Shaping an antibody against bacterial thioredoxin

Our target is bacterial thioredoxin, a small protein that reduces disulfide bonds in other proteins.

Here is its sequence: MATLTEITSKTFEELVLKQKGPVLVDFWATWCGPCKQLLPRLEEIAGELAGRAQVVKVNIEDCPDIAQKYSVRGVPAMLIFKDGAIKDSLVGAHSKETILNALKTQL

And here is our starting antibody Fv: VH: QVQLVQSGAEVKKPGASVKVSCETSGYTFTNYEISWVRQAPGHGLEWMGWINTYNGETNYAQKLQGRVTMTTDTSTSTAYMELRSLRSDDTAVYYCARSGPGGGDMEYWGQGTLVTVSS VL: DIQMTQSPSSVSASVGDRVTITCRASQGIINQLAWFQHKPGKAPKLLIYAASNLQSGVPSRFSGSGSGTDFTLTISSLQPEDFATYYCQQYNPSTETFGQGTRLEIK

Co-folded model of the target and the binder:
């Protein structure tokens, strides 16, 4: 079972910003029902693109600093980073196909 | 202990401007948004807008577009709301409140600032 | 901006009664809804966030339910200190608009 890495304020720079390949960051909260529905889709994507892209998650309740820095006001929200820069964003619980296609454009 | 302390009451004439301050303490200022809410006499709560305290991004209520400016000073952990071209129906108590990341966690409020607009 | 419509505008009830207040959003807001209690001369008090999560320090007689467009606040056994005006607020996610309020009077 592929599980997504939980990013913290201490690990965000190394595990997201300093990564050379694309990283999809899923912003979530424990009270967010749609976030829980999205998680299996992201786990499938992480497995399908293993070795080419990374998929990680950030809890906005634990990481208010990251949420503020990237203007994350609603969850679920996803940011796609590549080489330390934001390349795309998706707000809301999108289909697996939509998310996968967005991440593939950064391969 | 989280606190939001607002500037004192103001009396203004129509056409003037007012700038209300909201000094925060007890938390990391840039980790949370500041929202502004007002209540005119005999009326309900009216959302005015919010400001992202990290990057300065704002969103204002449609009704107030062009008349309101929200700013911050991170060195003093203070948020400001300026309302221009005041009218008598801008008479209200103005509140600042801290919004949680993702919104909706407005647990902490300032004490309110009465702004009276009269000729 | 999303409009929030509360019902009723006022209610008169006795200590011990069950009171229900409703709120309808002009468009879907998932569960991004809060309830506030507001007494004269004081700042509003957060009761419920994310439609159903009780804020710390709020008595358990308060509860919230609903999702999408229709939401309810329930006070299971009214106490004398509960007379106040109650507001719902949406925060999905670009604005933070309030309902018009419901004034609760104790008989």
């Amino acid at each position: 079972m592929a599980t997504l890495t939980e990013i913290t304020s201490k690990t965000f720079e190394e595990l997201v910003l300093k990564q050379k390949g694309p990283v999809l960051v899923d912003f979530w909260a424990t009270w967010c029902g749609p976030c829980k529905q999205l998680l299996p889709r992201l786990e499938e994507i992480a497995g399908e693109l293993a070795g080419r892209a990374q998929v990680v998650k950030v809890n906005i309740e634990d990481c208010p600093d990251i949420a503020q820095k990237y203007s994350v006001r609603g969850v679920p929200a996803m940011l796609i980073f590549k080489d330390g820069a934001i390349k795309d964003s998706l707000v809301g619980a999108h289909s697996k196909e939509t998310i996968l296609n967005a991440l593939k454009t950064q391969l | 202990q989280v606190q939001l302390v607002q500037s004192g009451a103001e009396v203004k004439k129509p056409g003037a401007s007012v700038k209300v301050s909201c000094e925060t303490s007890g938390y990391t200022f840039t980790n949370y948004e500041i929202s502004w809410v007002r209540q005119a006499p005999g009326h309900g709560l009216e959302w005015m807008g919010w400001i992202n305290t990290y990057n300065g991004e704002t969103n204002y209520a449609q009704k107030l577009q062009g008349r309101v400016t929200m700013t911050t000073d991170t060195s003093t952990s203070t948020a400001y709301m300026e309302l221009r071209s005041l009218r008598s129906d801008d008479t209200a108590v103005y509140y600042c409140a801290r919004s949680g990341p993702g919104g909706g966690d407005m647990e902490y409020w300032g004490q309110g600032t009465l702004v009276t607009v009269s000729s | 901006d999303i409009q929030m419509t509360q019902s009723p505008s006022s209610v008169s009830a006795s200590v011990g009664d069950r009171v229900t207040i409703t709120c309808r959003a002009s468009q879907g807001i998932i569960n991004q809804l809060a309830w506030f209690q507001h007494k004269p001369g004081k700042a509003p008090k957060l009761l419920i966030y994310a439609a159903s999560n009780l804020q710390s320090g709020v008595p358990s007689r308060f509860s919230g339910s609903g999702s999408g467009t229709d939401f309810t606040l329930t006070i299971s056994s009214l106490q004398p200190e509960d007379f106040a005006t109650y507001y719902c607020q949406q925060y999905n996610p670009s604005t933070e608009t309030f309902g018009q309020g419901t004034r609760l009077e104790i008989k």

The site runs from the loop around Trp31, across a helix bearing Pro64, Asp65 and Gln68, to the loop holding Ser71 and Arg73. At the start, the heavy chain covers the helix, the light chain meets Trp31 and Pro34, and both reach Arg73.

Antibody residues are always labelled heavy or light, and are numbered sequentially along each chain; all others are the target's. Every structure and outcome here comes from computer prediction, with nothing measured in an assay. Each design is made from the current lead and compared with it.

1. With heavy Glu33→Asp and heavy Asp105→Arg, the antibody is predicted to gain affinity. The shorter acid at heavy 33 keeps the salt bridge to Arg73 and adds a hydrogen bond to Gln68. In CDR-H3, heavy Asp105 had no steady contact, whereas arginine pairs with the oppositely charged Glu61. Either mutation could be responsible, and both go into the current lead.

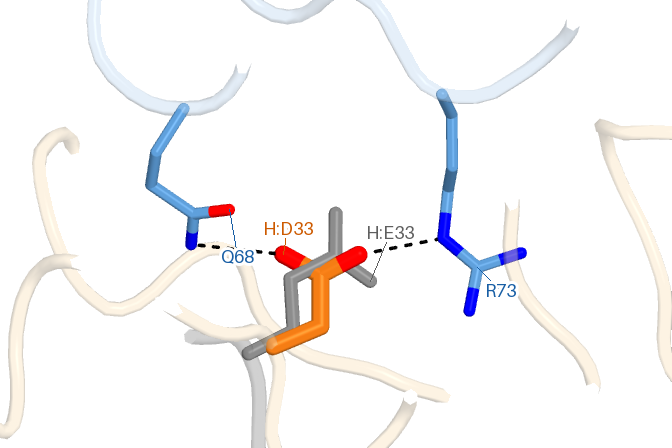
Heavy Glu33→Asp beside Gln68 and Arg73, with the old side chain gray, the new one orange and the target's residues blue. Each close-up shows one of several predicted models, with close polar atoms joined by dashes; the text counts only contacts that most of the models share.

2. Heavy Asp33→Asn, heavy Ser99→Tyr and light Ile30→Val make predicted binding much weaker. The antibody can no longer be placed reliably. Asparagine removes the charge facing Arg73, a plausible cause, but we have also added bulk to CDR-H3 and trimmed the side chain resting on Pro34.

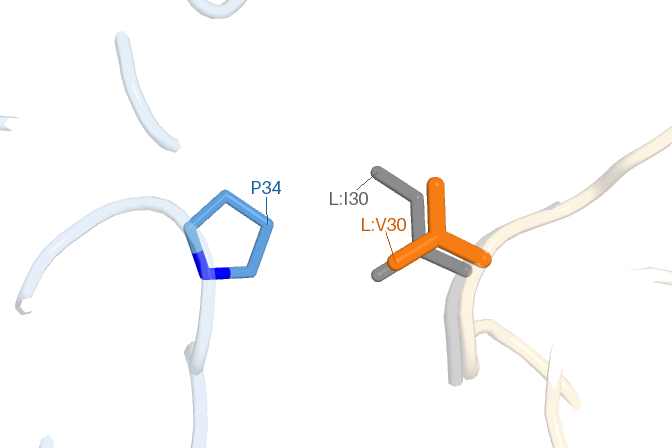
Light Ile30→Val near Pro34, with the variant laid onto the earlier design's pose.

3. The variant with heavy Asn31→Arg and heavy Tyr32→Ser is expected to bind far less strongly. Arginine shifts the contact at heavy 31 from Asp65 to Pro64. Serine gives up tyrosine's packing on Pro64 and only grazes Gln68. Farther away, the salt bridge to Glu61 disappears, suggesting that this CDR-H1 pair helps seat the heavy chain.

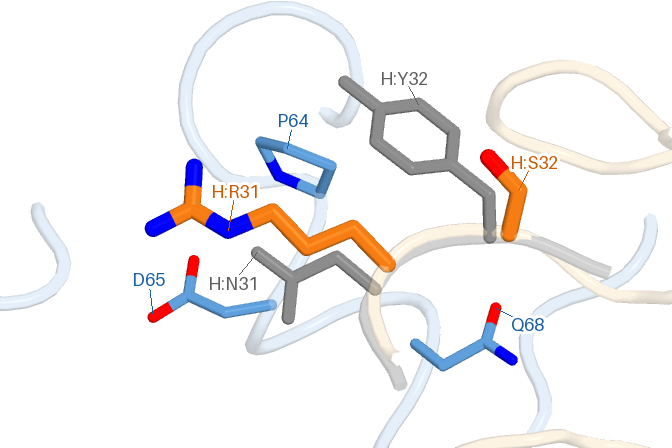
Heavy Asn31→Arg and heavy Tyr32→Ser with Pro64, Asp65 and Gln68.

4. After light Pro93→Glu, predicted affinity stays about level. This CDR-L3 proline lay against Arg73 and Gly74, with a backbone hydrogen bond to Arg73. Glutamate makes no lasting contact, despite the positive charge nearby. The contacts don't explain why that costs so little. We keep the proline.

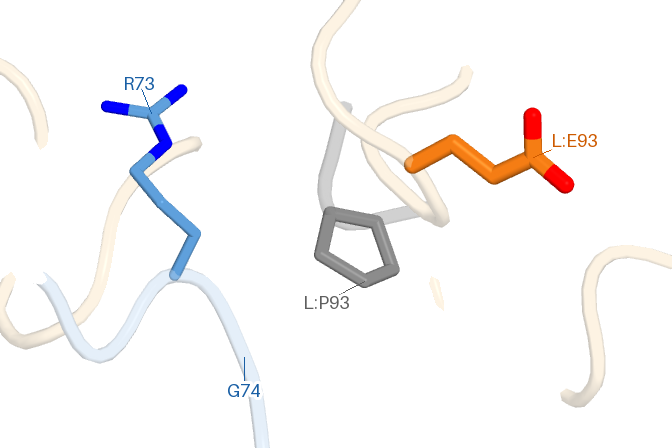
Light Pro93→Glu beside Arg73 and Gly74.

5. Heavy Met106→Pro, light Pro93→Phe and light Ser94→Lys make modelled binding stronger. Phenylalanine preserves proline's contacts with Arg73 and Gly74, and its larger ring extends to the hydrophobic Val91. The other mutated positions have no steady target contact before or after. The ring is the visible explanation, though the others could help by shaping their loops. All three join the current lead.

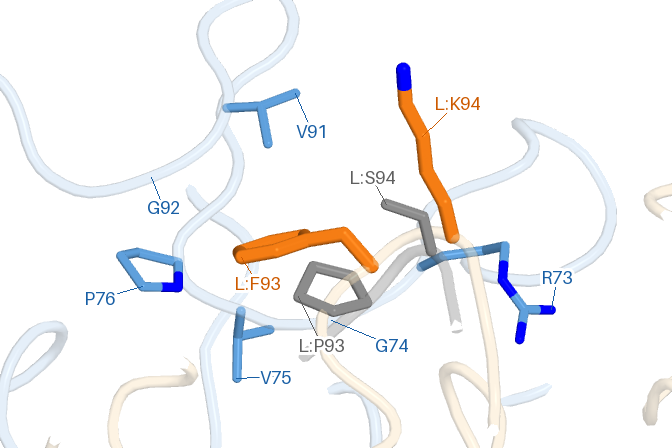
Light Pro93→Phe and light Ser94→Lys near Arg73 through Pro76, Val91 and Gly92.

6. The light Asn31→Tyr variant is predicted to bind more strongly. In CDR-L1, asparagine hydrogen-bonded to the backbone of Trp31. Tyrosine instead lies across Trp31, Cys32 and Pro34 and hydrogen-bonds to the backbone of Val75, while light Ile30 eases off Pro34. A ring with a polar tip seems well suited to this nonpolar patch edged by backbone. We carry it forward.

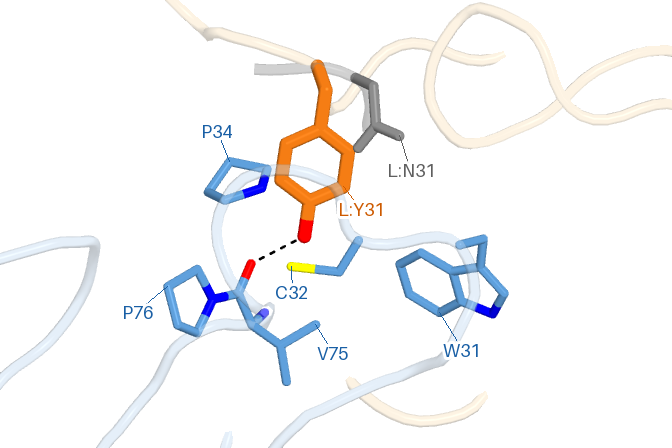
Light Asn31→Tyr among Trp31, Cys32, Pro34, Val75 and Pro76.

7. With heavy Asn31→Tyr and heavy Pro101→Lys, we see a large loss in computed affinity. Tyrosine touches Pro64 and Asp65 just as asparagine did, but heavy Tyr32 loses its hold on Pro64. Lysine hydrogen-bonds to the backbone of Glu61 while giving up proline's contact with Ile60. Lost nonpolar packing or a floppier CDR-H3 may be the cost.

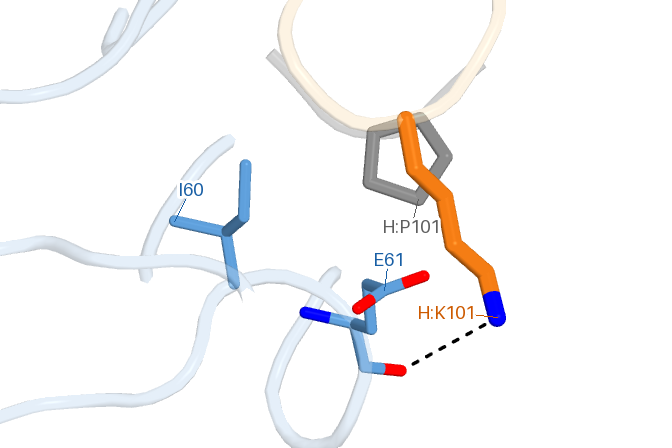
Heavy Pro101→Lys beside Ile60 and Glu61.

8. Heavy Pro106→Ile, light Ile30→Asp and light Lys94→Leu make little difference to predicted binding. Light 30 only brushes Pro34 with either side chain, and the other two positions stay clear of the target. Light Phe93 stops packing against Arg73, with little apparent penalty. These peripheral positions look tolerant, and the current lead stands.

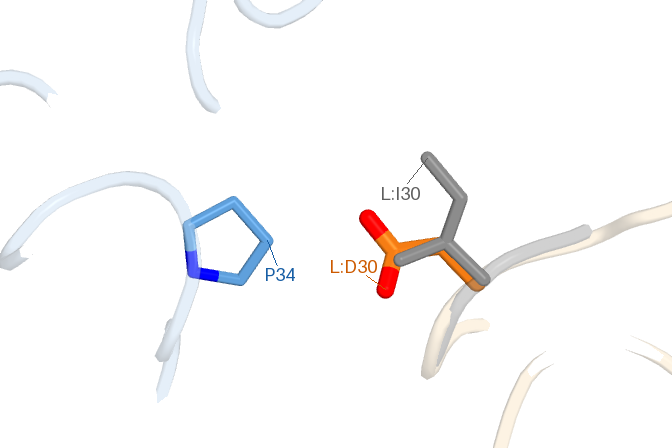
Light Ile30→Asp near Pro34.

9. The heavy Gly102→Arg variant is expected to bind much less strongly. Glycine's backbone was hydrogen-bonded directly to the backbone of Gly74; with arginine, no dependable binding arrangement emerges. Such a close approach probably leaves little room for a side chain, or needs a bend that glycine makes most easily.

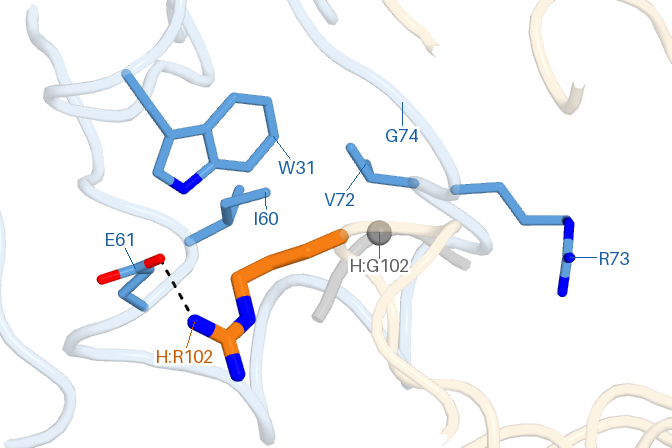
Heavy Gly102→Arg with Trp31, Ile60, Glu61 and Val72 through Gly74.

10. After heavy Tyr32→Gln, heavy Thr53→Leu and heavy Glu57→Tyr, predicted affinity falls sharply. The complex is too uncertain for us to read new contacts. We have removed the ring on Pro64, replaced a hydrogen-bond partner of Ser71 and put a larger, nonpolar group near Gln68, so the blame cannot be assigned.

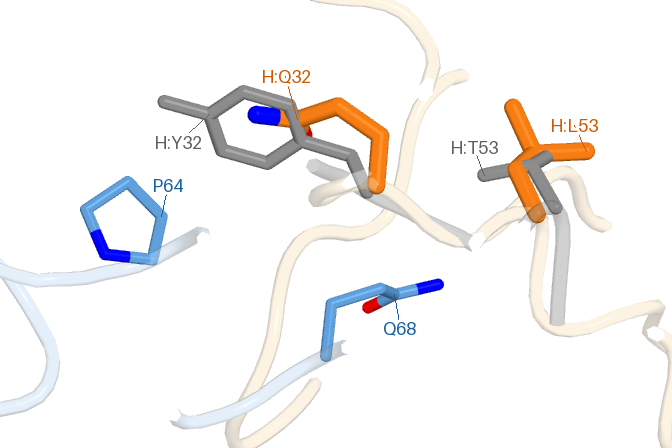
Heavy Tyr32→Gln and heavy Thr53→Leu near Pro64 and Gln68, with the variant laid onto the earlier design's pose.

11. Heavy Trp50→Gln and heavy Gly102→Asp make computed binding far weaker. Glutamine offers Arg73 a hydrogen bond in place of tryptophan's broad face. Aspartate touches Trp31 but loses the backbone link to Gly74, and light Phe93 lifts off Arg73 and Gly74. New hydrogen bonds to Gln68 apparently cannot make up for loosening this loop.

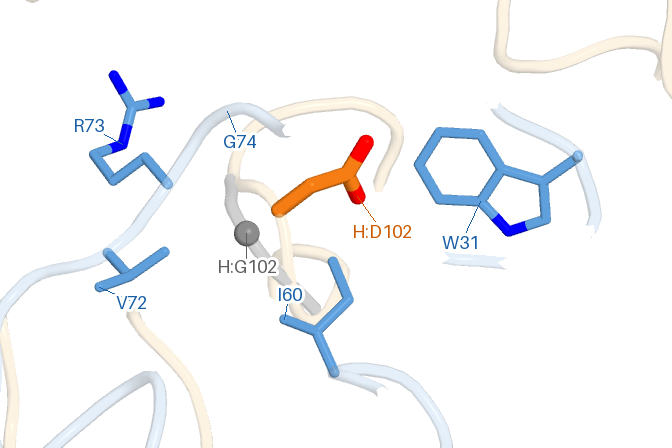
Heavy Gly102→Asp with Trp31, Ile60 and Val72 through Gly74.

12. The variant with heavy Asp33→Leu, heavy Gly103→Met and light Phe93→Arg is predicted to bind far less strongly. Methionine reaches Trp31, and arginine hydrogen-bonds to the backbones of Gly74 and Pro76. But leucine cannot keep aspartate's bonds to Gln68 and Arg73, and light Glu96 loses its salt bridge to Arg73 too. Heavy Glu57 steps in, yet disturbing the acids around Arg73 remains a likely cost.

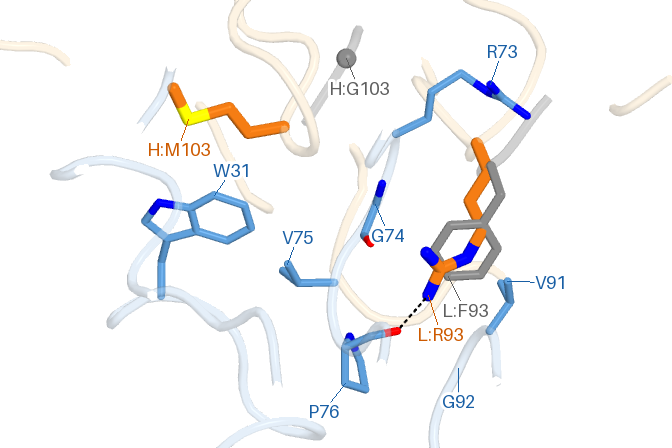
Light Phe93→Arg and heavy Gly103→Met with Trp31, Arg73 through Pro76, Val91 and Gly92.

13. With light Tyr31→Arg, the antibody shows a loss in modelled affinity. Arginine only skims Trp31, giving up tyrosine's contacts with Cys32, Pro34 and Val75, and light Tyr49 also leaves Trp31. Since tyrosine outperforms both asparagine and arginine as single changes, its flat ring is probably what this patch favors.

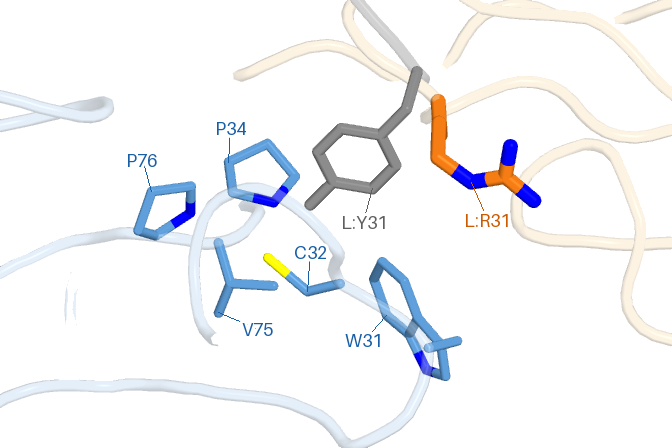
Light Tyr31→Arg among Trp31, Cys32, Pro34, Val75 and Pro76.

14. Heavy Pro101→Val, heavy Gly102→His and light Tyr31→Val greatly weaken predicted binding. No trustworthy complex remains. The replaced residues had engaged Ile60 and Glu61, the Gly74 backbone, and the Trp31 patch, respectively. The result fits the single mutations at heavy 102 and light 31, but tells us little about heavy 101 alone.

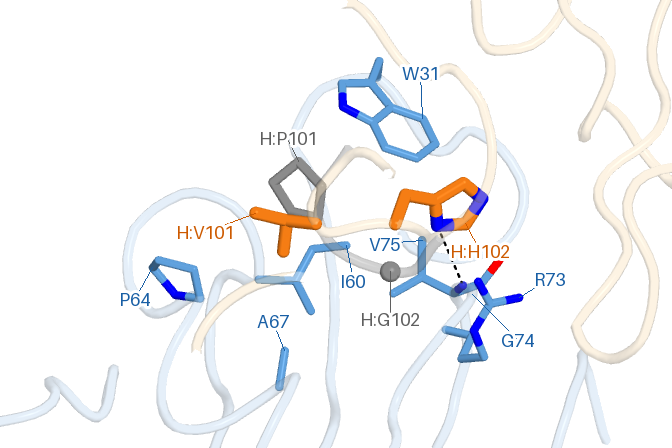
Heavy Pro101→Val and heavy Gly102→His with Trp31, Ile60, Pro64, Ala67 and Arg73 through Val75.

15. The variant with heavy Trp50→Glu and heavy Gly104→Asp is expected to bind less strongly. Glutamate forms a salt bridge with Arg73, and aspartate touches Trp31 where glycine only grazed Arg73. However, tryptophan's packing is gone, and light Phe93 lets go of Arg73 and Gly74. Extra negative charge may be a poor substitute for rings around this arginine.

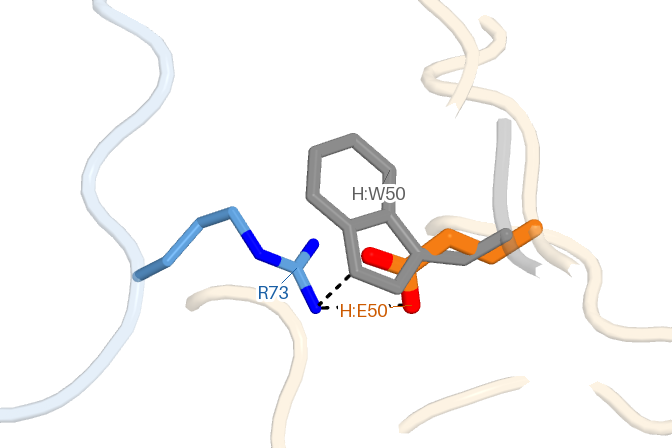
Heavy Trp50→Glu beside Arg73.

16. After heavy Arg105→Tyr and light Asn53→Leu, predicted affinity drops steeply. Arginine lay against Trp31 while pairing with Glu61; tyrosine does neither. Leucine makes fuller contact with Trp31 than asparagine did, but light Tyr49 leaves it, and light Phe93 comes off Arg73. The missing salt bridge is a reasonable suspect, though this pair cannot isolate it.

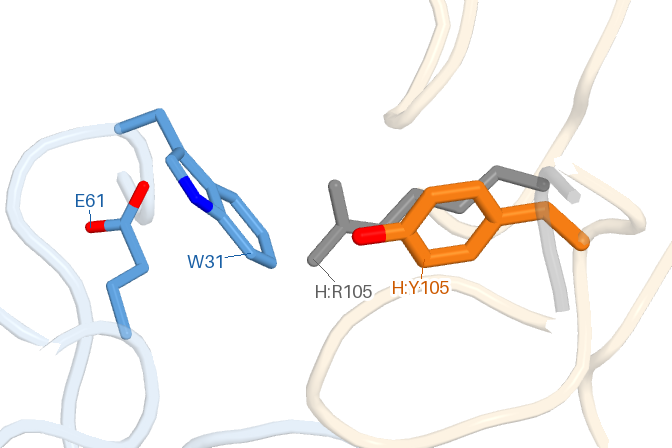
Heavy Arg105→Tyr with Trp31 and Glu61.

The best design, then, is design 6, with a confidently modelled interface and far stronger predicted binding than the start. It carries heavy Glu33→Asp, Asp105→Arg and Met106→Pro, together with light Asn31→Tyr, Pro93→Phe and Ser94→Lys.

Here is its sequence: VH: QVQLVQSGAEVKKPGASVKVSCETSGYTFTNYDISWVRQAPGHGLEWMGWINTYNGETNYAQKLQGRVTMTTDTSTSTAYMELRSLRSDDTAVYYCARSGPGGGRPEYWGQGTLVTVSS VL: DIQMTQSPSSVSASVGDRVTITCRASQGIIYQLAWFQHKPGKAPKLLIYAASNLQSGVPSRFSGSGSGTDFTLTISSLQPEDFATYYCQQYNFKTETFGQGTRLEIK

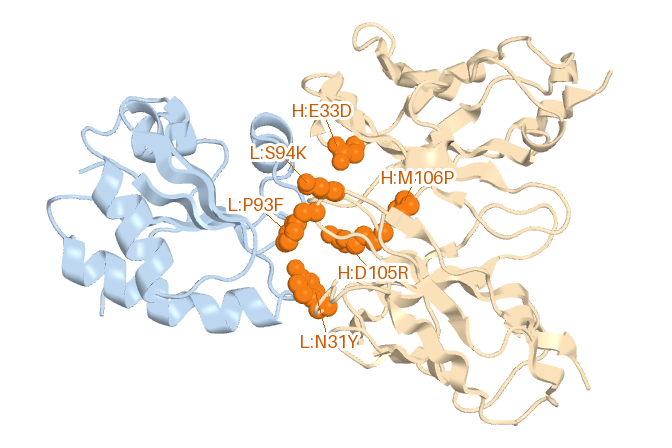
The whole final complex, with the target pale blue, the antibody pale orange and side chains that differ from the start as orange spheres.

So what does this target want? The clearest evidence comes from single mutations. The predictions favor tyrosine at light 31, covering Trp31, Cys32 and Pro34, and glycine at heavy 102, meeting the Gly74 backbone.

With less certainty, because these mutations came in groups, they favor surrounding Arg73 with acids at heavy 33 and light 96 and rings at heavy 50 and light 93, the last reaching Val91. They also favor arginine at heavy 105 for Glu61, proline at heavy 101 against Ile60, and tyrosine at heavy 32 on Pro64. Polar side chains at heavy 52, 55 and 57 supply hydrogen bonds along Gln68 and Ser71. Heavy 106, light 30 and light 94 appear to leave room for variation.

The predictions argue against adding side chains to the CDR-H3 glycines, removing the charge at heavy 33 or 105, and trading the rings at heavy 32, heavy 50 or light 31 for polar side chains, even when the replacement finds a new hydrogen bond or salt bridge.